Antibody variants against a Kyanoviridae ParB/Sulfiredoxin domain

A tryptophan, surrounded by loops from both antibody chains, is the most distinctive residue of this site. It belongs to a ParB/Sulfiredoxin domain-containing protein from unclassified Kyanoviridae, and the binder is an antibody Fv. All structures here are computer models, and the binding effects estimated from them have not been checked by experiment.

Target sequence: MMKILDKVTWINPNLCDPPHKVTHLEKFLELCDMFYTIGWDISKPPLLGYPIYKKIQLISGSHRWAAAVRANIKIPVIIYSYEQIYEIWGSDTWLLILDTAKNIKYN

Starting antibody: VH: EVQLLESGGGLVQPGGSLRLSCAVSGITGSRFPVNWVRQAPGKGLEWIGIILVNGETEYATWAKGRFTISRDNSKNTVYLQMNSLRAEDTAVYYCARLDSGFLRYFPLDLWGQGTLVTVSS VL: DIQMTQSPSSVSASVGDRVTITCQSSPSSDDLSVSWYQQKPGKAPKLLIYEASNLQSGVPSRFSGSGSGTDFTLTISSLQPEDFATYYCGGFYIYYFVQTFGGGTKVEIK

Folding the sequences together gives this model.
Amino acid sequence: MMKILDKVTWINPNLCDPPHKVTHLEKFLELCDMFYTIGWDISKPPLLGYPIYKKIQLISGSHRWAAAVRANIKIPVIIYSYEQIYEIWGSDTWLLILDTAKNIKYN
Amino acid sequence: EVQLLESGGGLVQPGGSLRLSCAVSGITGSRFPVNWVRQAPGKGLEWIGIILVNGETEYATWAKGRFTISRDNSKNTVYLQMNSLRAEDTAVYYCARLDSGFLRYFPLDLWGQGTLVTVSS
Amino acid sequence: DIQMTQSPSSVSASVGDRVTITCQSSPSSDDLSVSWYQQKPGKAPKLLIYEASNLQSGVPSRFSGSGSGTDFTLTISSLQPEDFATYYCGGFYIYYFVQTFGGGTKVEIK
């Protein structure tokens, strides 16, 4: 049985940043068509992310995110806390990323 | 430098049990997920399962019920308990680090040398 | 149900040849992190490429990776004697914490 976190938050995709650029135009267009006609496909797992300042950094789902932006629909996201990320993934090089994201250097 | 070293392999009879160890050295308090992967002679890589830092596990469907992964973070060691062993479990067993890559990249970037398990009557 | 289908199973090639190896995933790659590994006889696998196209530190630039979605490719632009090995694609599904491997491609000297 797959691990499924209990709490899913439906959020505006403009409050998220994608993990990478959209690189498959036809996949993107197919998702746009689907989201426009039937909305988010709830048979698929929600997106995963963690907070950075006032946004959510997504771990995957760049094409689904981009299509949701275009179709102007909310997306279901499971949002990890920094503590949950540490407890799952550990502290190696990862702590540097969390410190940078948490503090956001504007000086 | 971080290193992984498997141990505990050897010859075992069918139906027997064996516990493999994956010792992590080079960093105090090894804080990364670890996978177990096996390779039968002349065959490809076969994923067994993963243990996360918090001790949660996931297994390949074929491994559930016979194989159990555990960890002792105070000893920097991950274990693979194998029960009800069969001839087809004969393989080299590797442990491998899952690199979380800024929560973007998830390769198995560090592998141990492997330990041979031979199941023979 | 997660699968990586790798082809070909073997390649017979000469030094200097261009070698192309492919992997195809059964589910979409949005939740899939694809890596490529090299394994020489009697040795553990070694990471070559992560996130489909990024070279691991110390890997020669003749290795390249490409692809997204369901189709991924490893290319060796000019095969060298030390490149005769078996190559595996591997996929990690972050949502399920599941690792899968392709069947491997043995690159042999012609």

Antibody residues are marked HC (heavy chain) or LC (light chain) and numbered sequentially along each chain. At the start, the three HC loops and LC CDR3 meet target Trp89, while LC CDR1 makes polar contacts around target Ser60, His63 and Arg64. Each mutant is built on, and compared with, the best design so far, called the template.

Mutant 1. Q: What follows from changing LC Ser29 to Asn and LC Tyr95 to Val? A: Predicted binding stays about the same, and the starting design remains the template. LC Tyr95 lies against target Pro45, Pro46 and Leu48, whereas the smaller valine keeps only Pro45. Either residue at LC 29 merely grazes target Lys27.

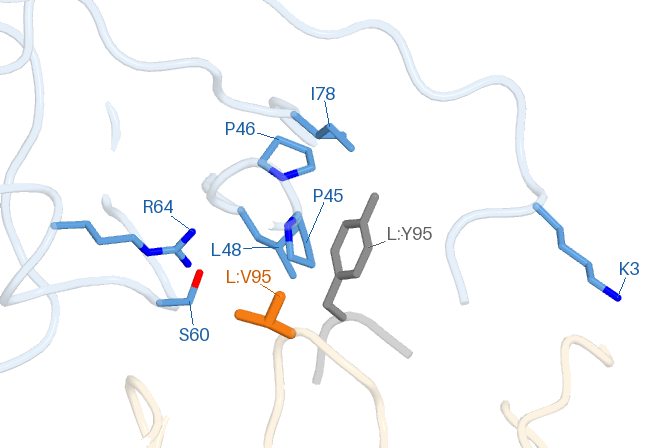
LC Tyr95 to Val near target Pro45, Pro46 and Leu48, with the old side chain gray, the new one orange and target residues blue. Each close-up shows one of several predicted models, with close polar atoms joined by dashes; the text counts only contacts that most of the models share.

Mutant 2. Q: What does HC Leu52 to Met do? A: It is predicted to boost binding and becomes the template. Leucine only brushes target Ile88, but methionine settles against both Ile88 and Trp89. Its longer, flexible side chain probably reaches this hydrophobic patch more easily. Elsewhere, LC Glu51 gains a hydrogen bond to target His20, while LC Ile94 loses contact with target Trp89.

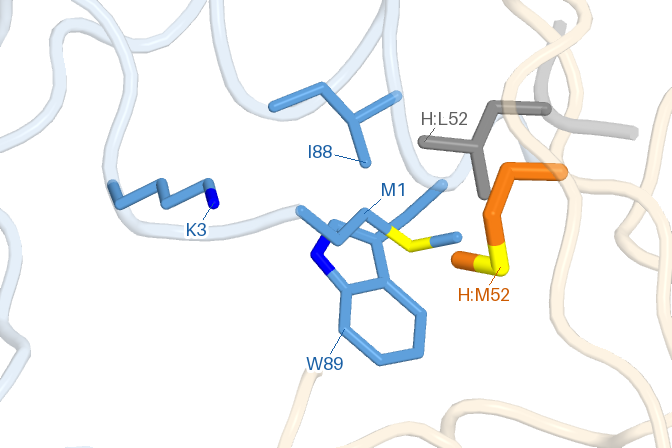
HC Leu52 to Met beside target Ile88 and Trp89.

Mutant 3. Q: How do HC Thr57 to Ile and LC Ser28 to Arg fare? A: They make little difference to predicted binding and are not kept. LC Arg28 forms a salt bridge with target Glu30 but also lies against the positively charged target Lys27, so attraction and repulsion may cancel. HC 57 loses a faint contact with target Met1.

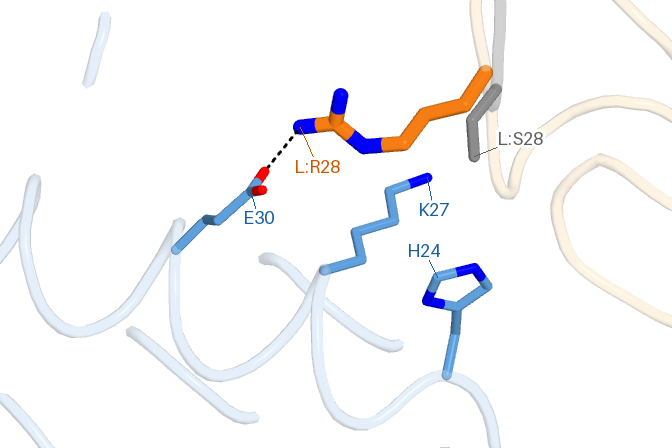
LC Ser28 to Arg with target His24, Lys27 and Glu30.

Mutant 4. Q: What about HC Thr28 to Arg with HC Asn54 to Gly? A: Modelled binding holds steady, so the template stands. HC Gly54 gives up asparagine's contact with target Ile88 but preserves the hydrogen bond to target Glu87, which joins the two backbones and needs no side chain. HC 28 loses only a glancing contact with target Asp92.

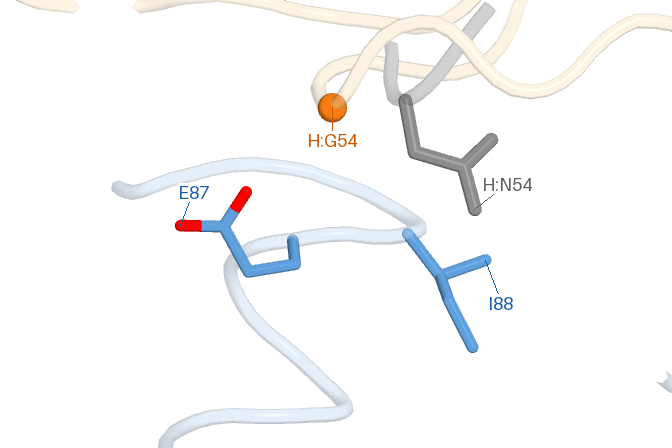
HC Asn54 to Gly beside target Glu87 and Ile88.

Mutant 5. Q: What is the effect of HC Leu103 to Ile and HC Phe106 to Tyr? A: The pair is predicted to diminish binding and is dropped. In the template, HC Leu103 nestles among target Tyr50, Ile59, Ile85, Trp89 and Trp94, and HC Phe106 meets target Trp89. This hydrophobic surface may tolerate altered branching or an added hydroxyl poorly, but the mutant cannot be placed reliably, so its contacts are unknown.

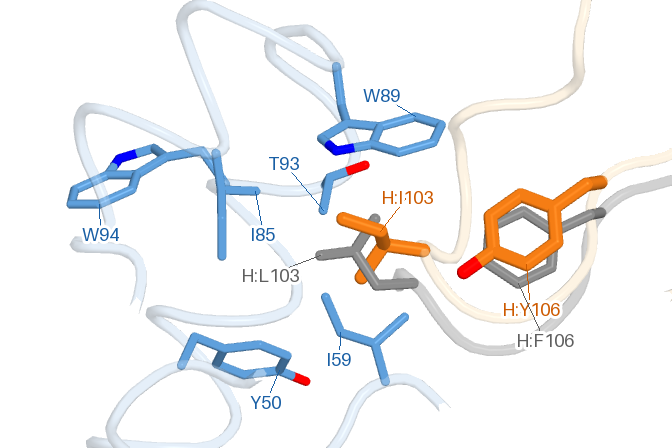
HC Leu103 to Ile and HC Phe106 to Tyr with target Tyr50, Ile59, Ile85 and Trp89.

Mutant 6. Q: What happens with HC Asn54 to Val and LC Tyr96 to Phe? A: These changes are predicted to diminish binding, and neither is kept. HC Asn54 bonds to the backbone of target Glu87 and touches Ile88, while LC Tyr96 skims target Pro45. Since glycine is tolerated at HC 54, branched valine may suit the loop's shape poorly. The new complex is too uncertain to confirm this or to separate the changes.

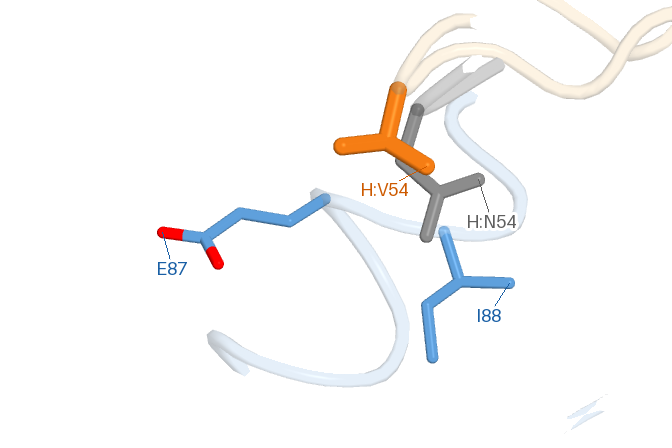
HC Asn54 to Val next to target Glu87 and Ile88.

Mutant 7. Q: How does HC Met52 to Tyr compare? A: Tyrosine is predicted to diminish binding, so methionine stays. Both residues contact target Ile88 and Trp89, and the mutant even adds contacts elsewhere, so the contacts alone do not explain the loss. A rigid ring may fit here less comfortably than a flexible chain.

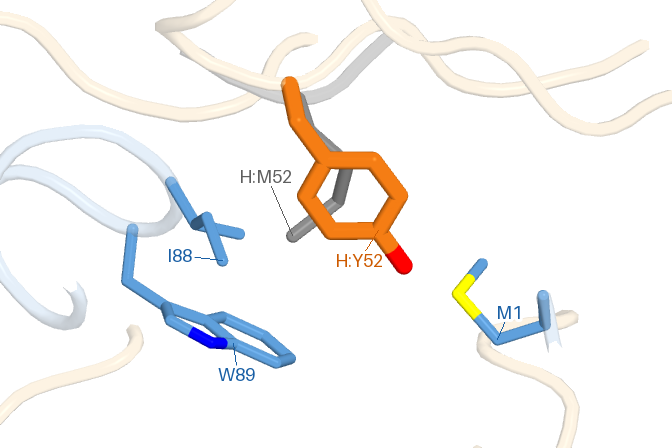
HC Met52 to Tyr with target Met1, Ile88 and Trp89.

Mutant 8. Q: What comes of HC Arg31 to Gly and LC Phe97 to Arg? A: Together they are predicted to boost binding, and both enter the template. HC 31 loses its backbone hydrogen bond to target Ser91, but HC Ser30 gains one, and HC Phe102 now meets target Leu96. LC 97 trades close contact with target Met1, Met2 and Trp89 for light contact with Tyr80, Ile88 and Trp89. Glycine may let HC CDR1 resettle, though neither change can be credited alone.

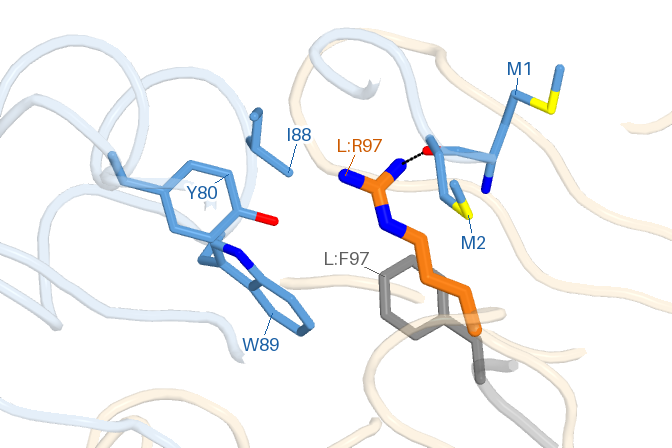
LC Phe97 to Arg among target Met1, Met2, Tyr80, Ile88 and Trp89.

Mutant 9. Q: What do HC Pro107 to Leu and LC Tyr93 to Asp do? A: They are predicted to boost binding and are carried forward. Neither position has a stable target contact before or after. However, HC Ser100 gains a hydrogen bond to target Thr93, HC Leu103 regains contact with target Ile59, and the HC Arg104 backbone bonds to target His20. This suggests an indirect effect on how HC CDR3 sits.

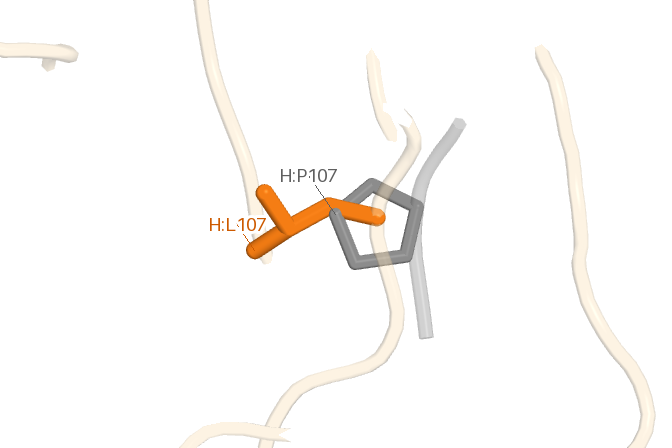
HC Pro107 to Leu, with no target residue near enough to be shown.

Mutant 10. Q: How do HC Val53 to Ala and HC Phe102 to Gly perform? A: This mutant is predicted to boost binding and takes over as the template. HC Ala53 keeps the backbone hydrogen bond to target Ile88 and the contact with Trp89, shedding valine's packing against Ile88 and Gly90. HC Gly102 only skirts target Leu96, where phenylalanine rests. LC Phe92 gains contact with target Trp89, so less bulk may let neighbouring loops seat better.

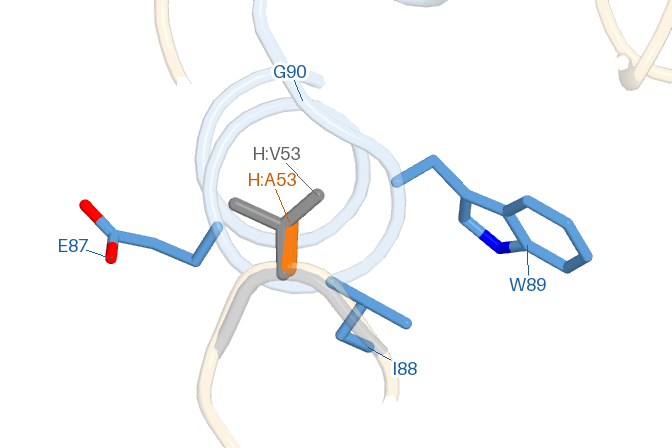
HC Val53 to Ala beside target Glu87, Ile88, Trp89 and Gly90.

Mutant 11. Q: What follows from HC Ala53 to Tyr and HC Gly102 to Leu? A: The combination is predicted to diminish binding sharply and is discarded. HC Tyr53 keeps the backbone bond and adds contact with target Gly90, while HC Leu102 touches target Ile97 and bonds through its backbone to target Tyr50. Yet LC Phe92 loses target Trp89. The larger side chains may gain local contacts at the expense of the overall fit.

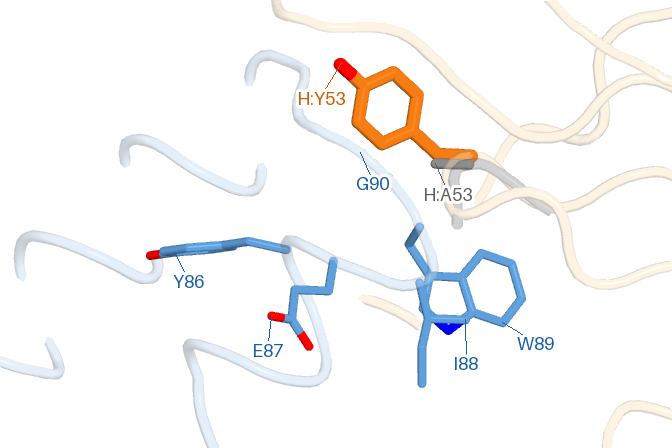
HC Ala53 to Tyr alongside target residues Tyr86 through Gly90.

Mutant 12. Q: What is the result of HC Gly31 to Arg with HC Tyr105 to Phe? A: It is predicted to diminish binding, leaving the template as it is. Like glycine, HC Arg31 hardly engages the target, and HC Ser30 now loses hydrogen bonds to target Ser91. Without its hydroxyl, HC 105 no longer rests on target His20. Either loss could matter, and the first agrees with the pattern in mutant 8.

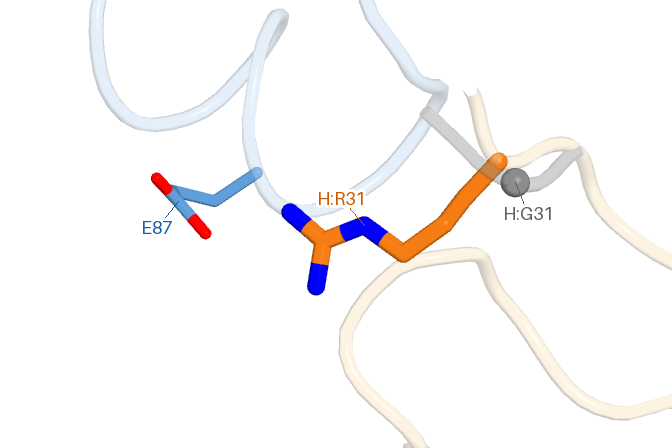
HC Gly31 to Arg with target Glu87.

Mutant 13. Q: What about HC Gly102 to Pro and HC Arg104 to Phe? A: They are predicted to diminish binding greatly and are not kept. HC Pro102 meets target Leu96. HC 104, previously bonded through its backbone to target His20, now lies against target Tyr50, Ile59, Trp89, Thr93 and Ile97. Meanwhile, HC Leu103 loses target Tyr50 and Ile59, and HC Ser100 loses target Trp89. The loop appears to rearrange, with phenylalanine partly displacing leucine.

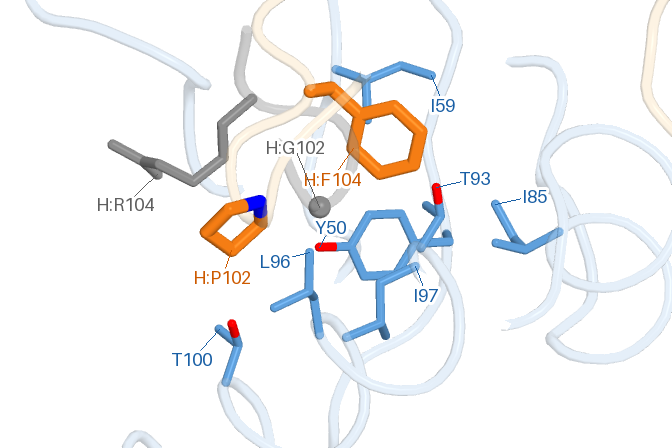
HC Arg104 to Phe and HC Gly102 to Pro near target Tyr50, Ile59, Leu96 and Ile97.

Mutant 14. Q: How do HC Ala53 to Met and HC Arg104 to Tyr fare? A: Predicted binding is essentially unchanged, and the template stays. Both positions keep their backbone hydrogen bonds, with methionine adding packing against target Ile88 and tyrosine against target His20, while LC Phe92 loses target Trp89. Size at HC 53 or an aromatic ring at HC 104 therefore seems insufficient to explain mutants 11 and 13, which both also replace HC Gly102.

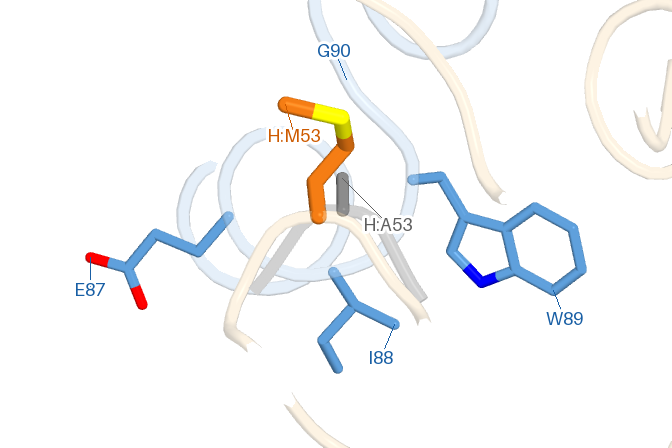
HC Ala53 to Met next to target Glu87, Ile88, Trp89 and Gly90.

Mutant 15. Q: What does HC Phe32 to Ala do? A: It leaves computed binding about level and is not adopted. Both side chains only graze target Trp89, suggesting that the HC 32 ring adds little to the interface. A new salt bridge between HC Glu58 and target Lys3 brings no clear benefit.

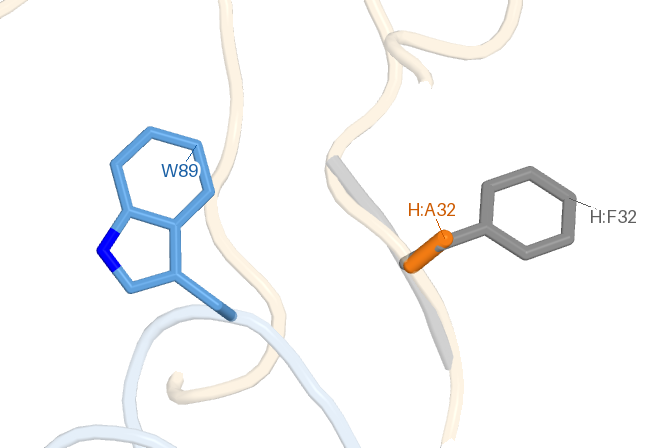
HC Phe32 to Ala near target Trp89.

The best design overall is mutant 10, which is predicted to bind far better than the starting antibody. It carries HC Arg31 to Gly, Leu52 to Met, Val53 to Ala, Phe102 to Gly and Pro107 to Leu, together with LC Tyr93 to Asp and Phe97 to Arg.

Final antibody: VH: EVQLLESGGGLVQPGGSLRLSCAVSGITGSGFPVNWVRQAPGKGLEWIGIIMANGETEYATWAKGRFTISRDNSKNTVYLQMNSLRAEDTAVYYCARLDSGGLRYFLLDLWGQGTLVTVSS VL: DIQMTQSPSSVSASVGDRVTITCQSSPSSDDLSVSWYQQKPGKAPKLLIYEASNLQSGVPSRFSGSGSGTDFTLTISSLQPEDFATYYCGGFDIYYRVQTFGGGTKVEIK

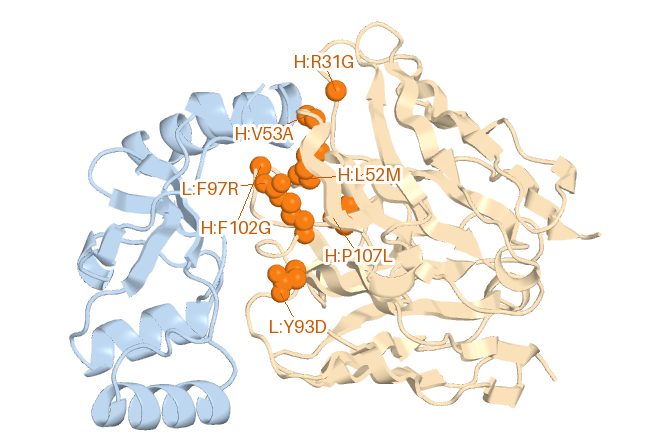
The final complex, with the target pale blue, the antibody pale orange and side chains that differ from the start as orange spheres.

The predictions favor a hydrophobic enclosure for target Trp89, built from HC Pro33, Met52, Ala53, Leu98, Leu103 and Phe106 with LC Phe92 and Ile94. The clearest preference is for flexible methionine over leucine or tyrosine at HC 52. HC Leu103 also covers target Tyr50, Ile59 and Ile85. Around this core, the favored design has backbone hydrogen bonds from HC 30, 53, 54 and 104 to target Ser91, Ile88, Glu87 and His20, respectively. LC Asp30 and Asp31, never varied, supply acidic partners for target His63 and Arg64.

On the less certain evidence of paired changes, the predictions also favor glycine at HC 31 and 102, alanine or methionine at HC 53, and HC Leu107 with LC Asp93. They argue against valine at HC 54, tyrosine at HC 53, and disturbing HC Leu103, Tyr105 or Phe106. Extra contacts appear to offer little when they unsettle the fit around the target's tryptophan.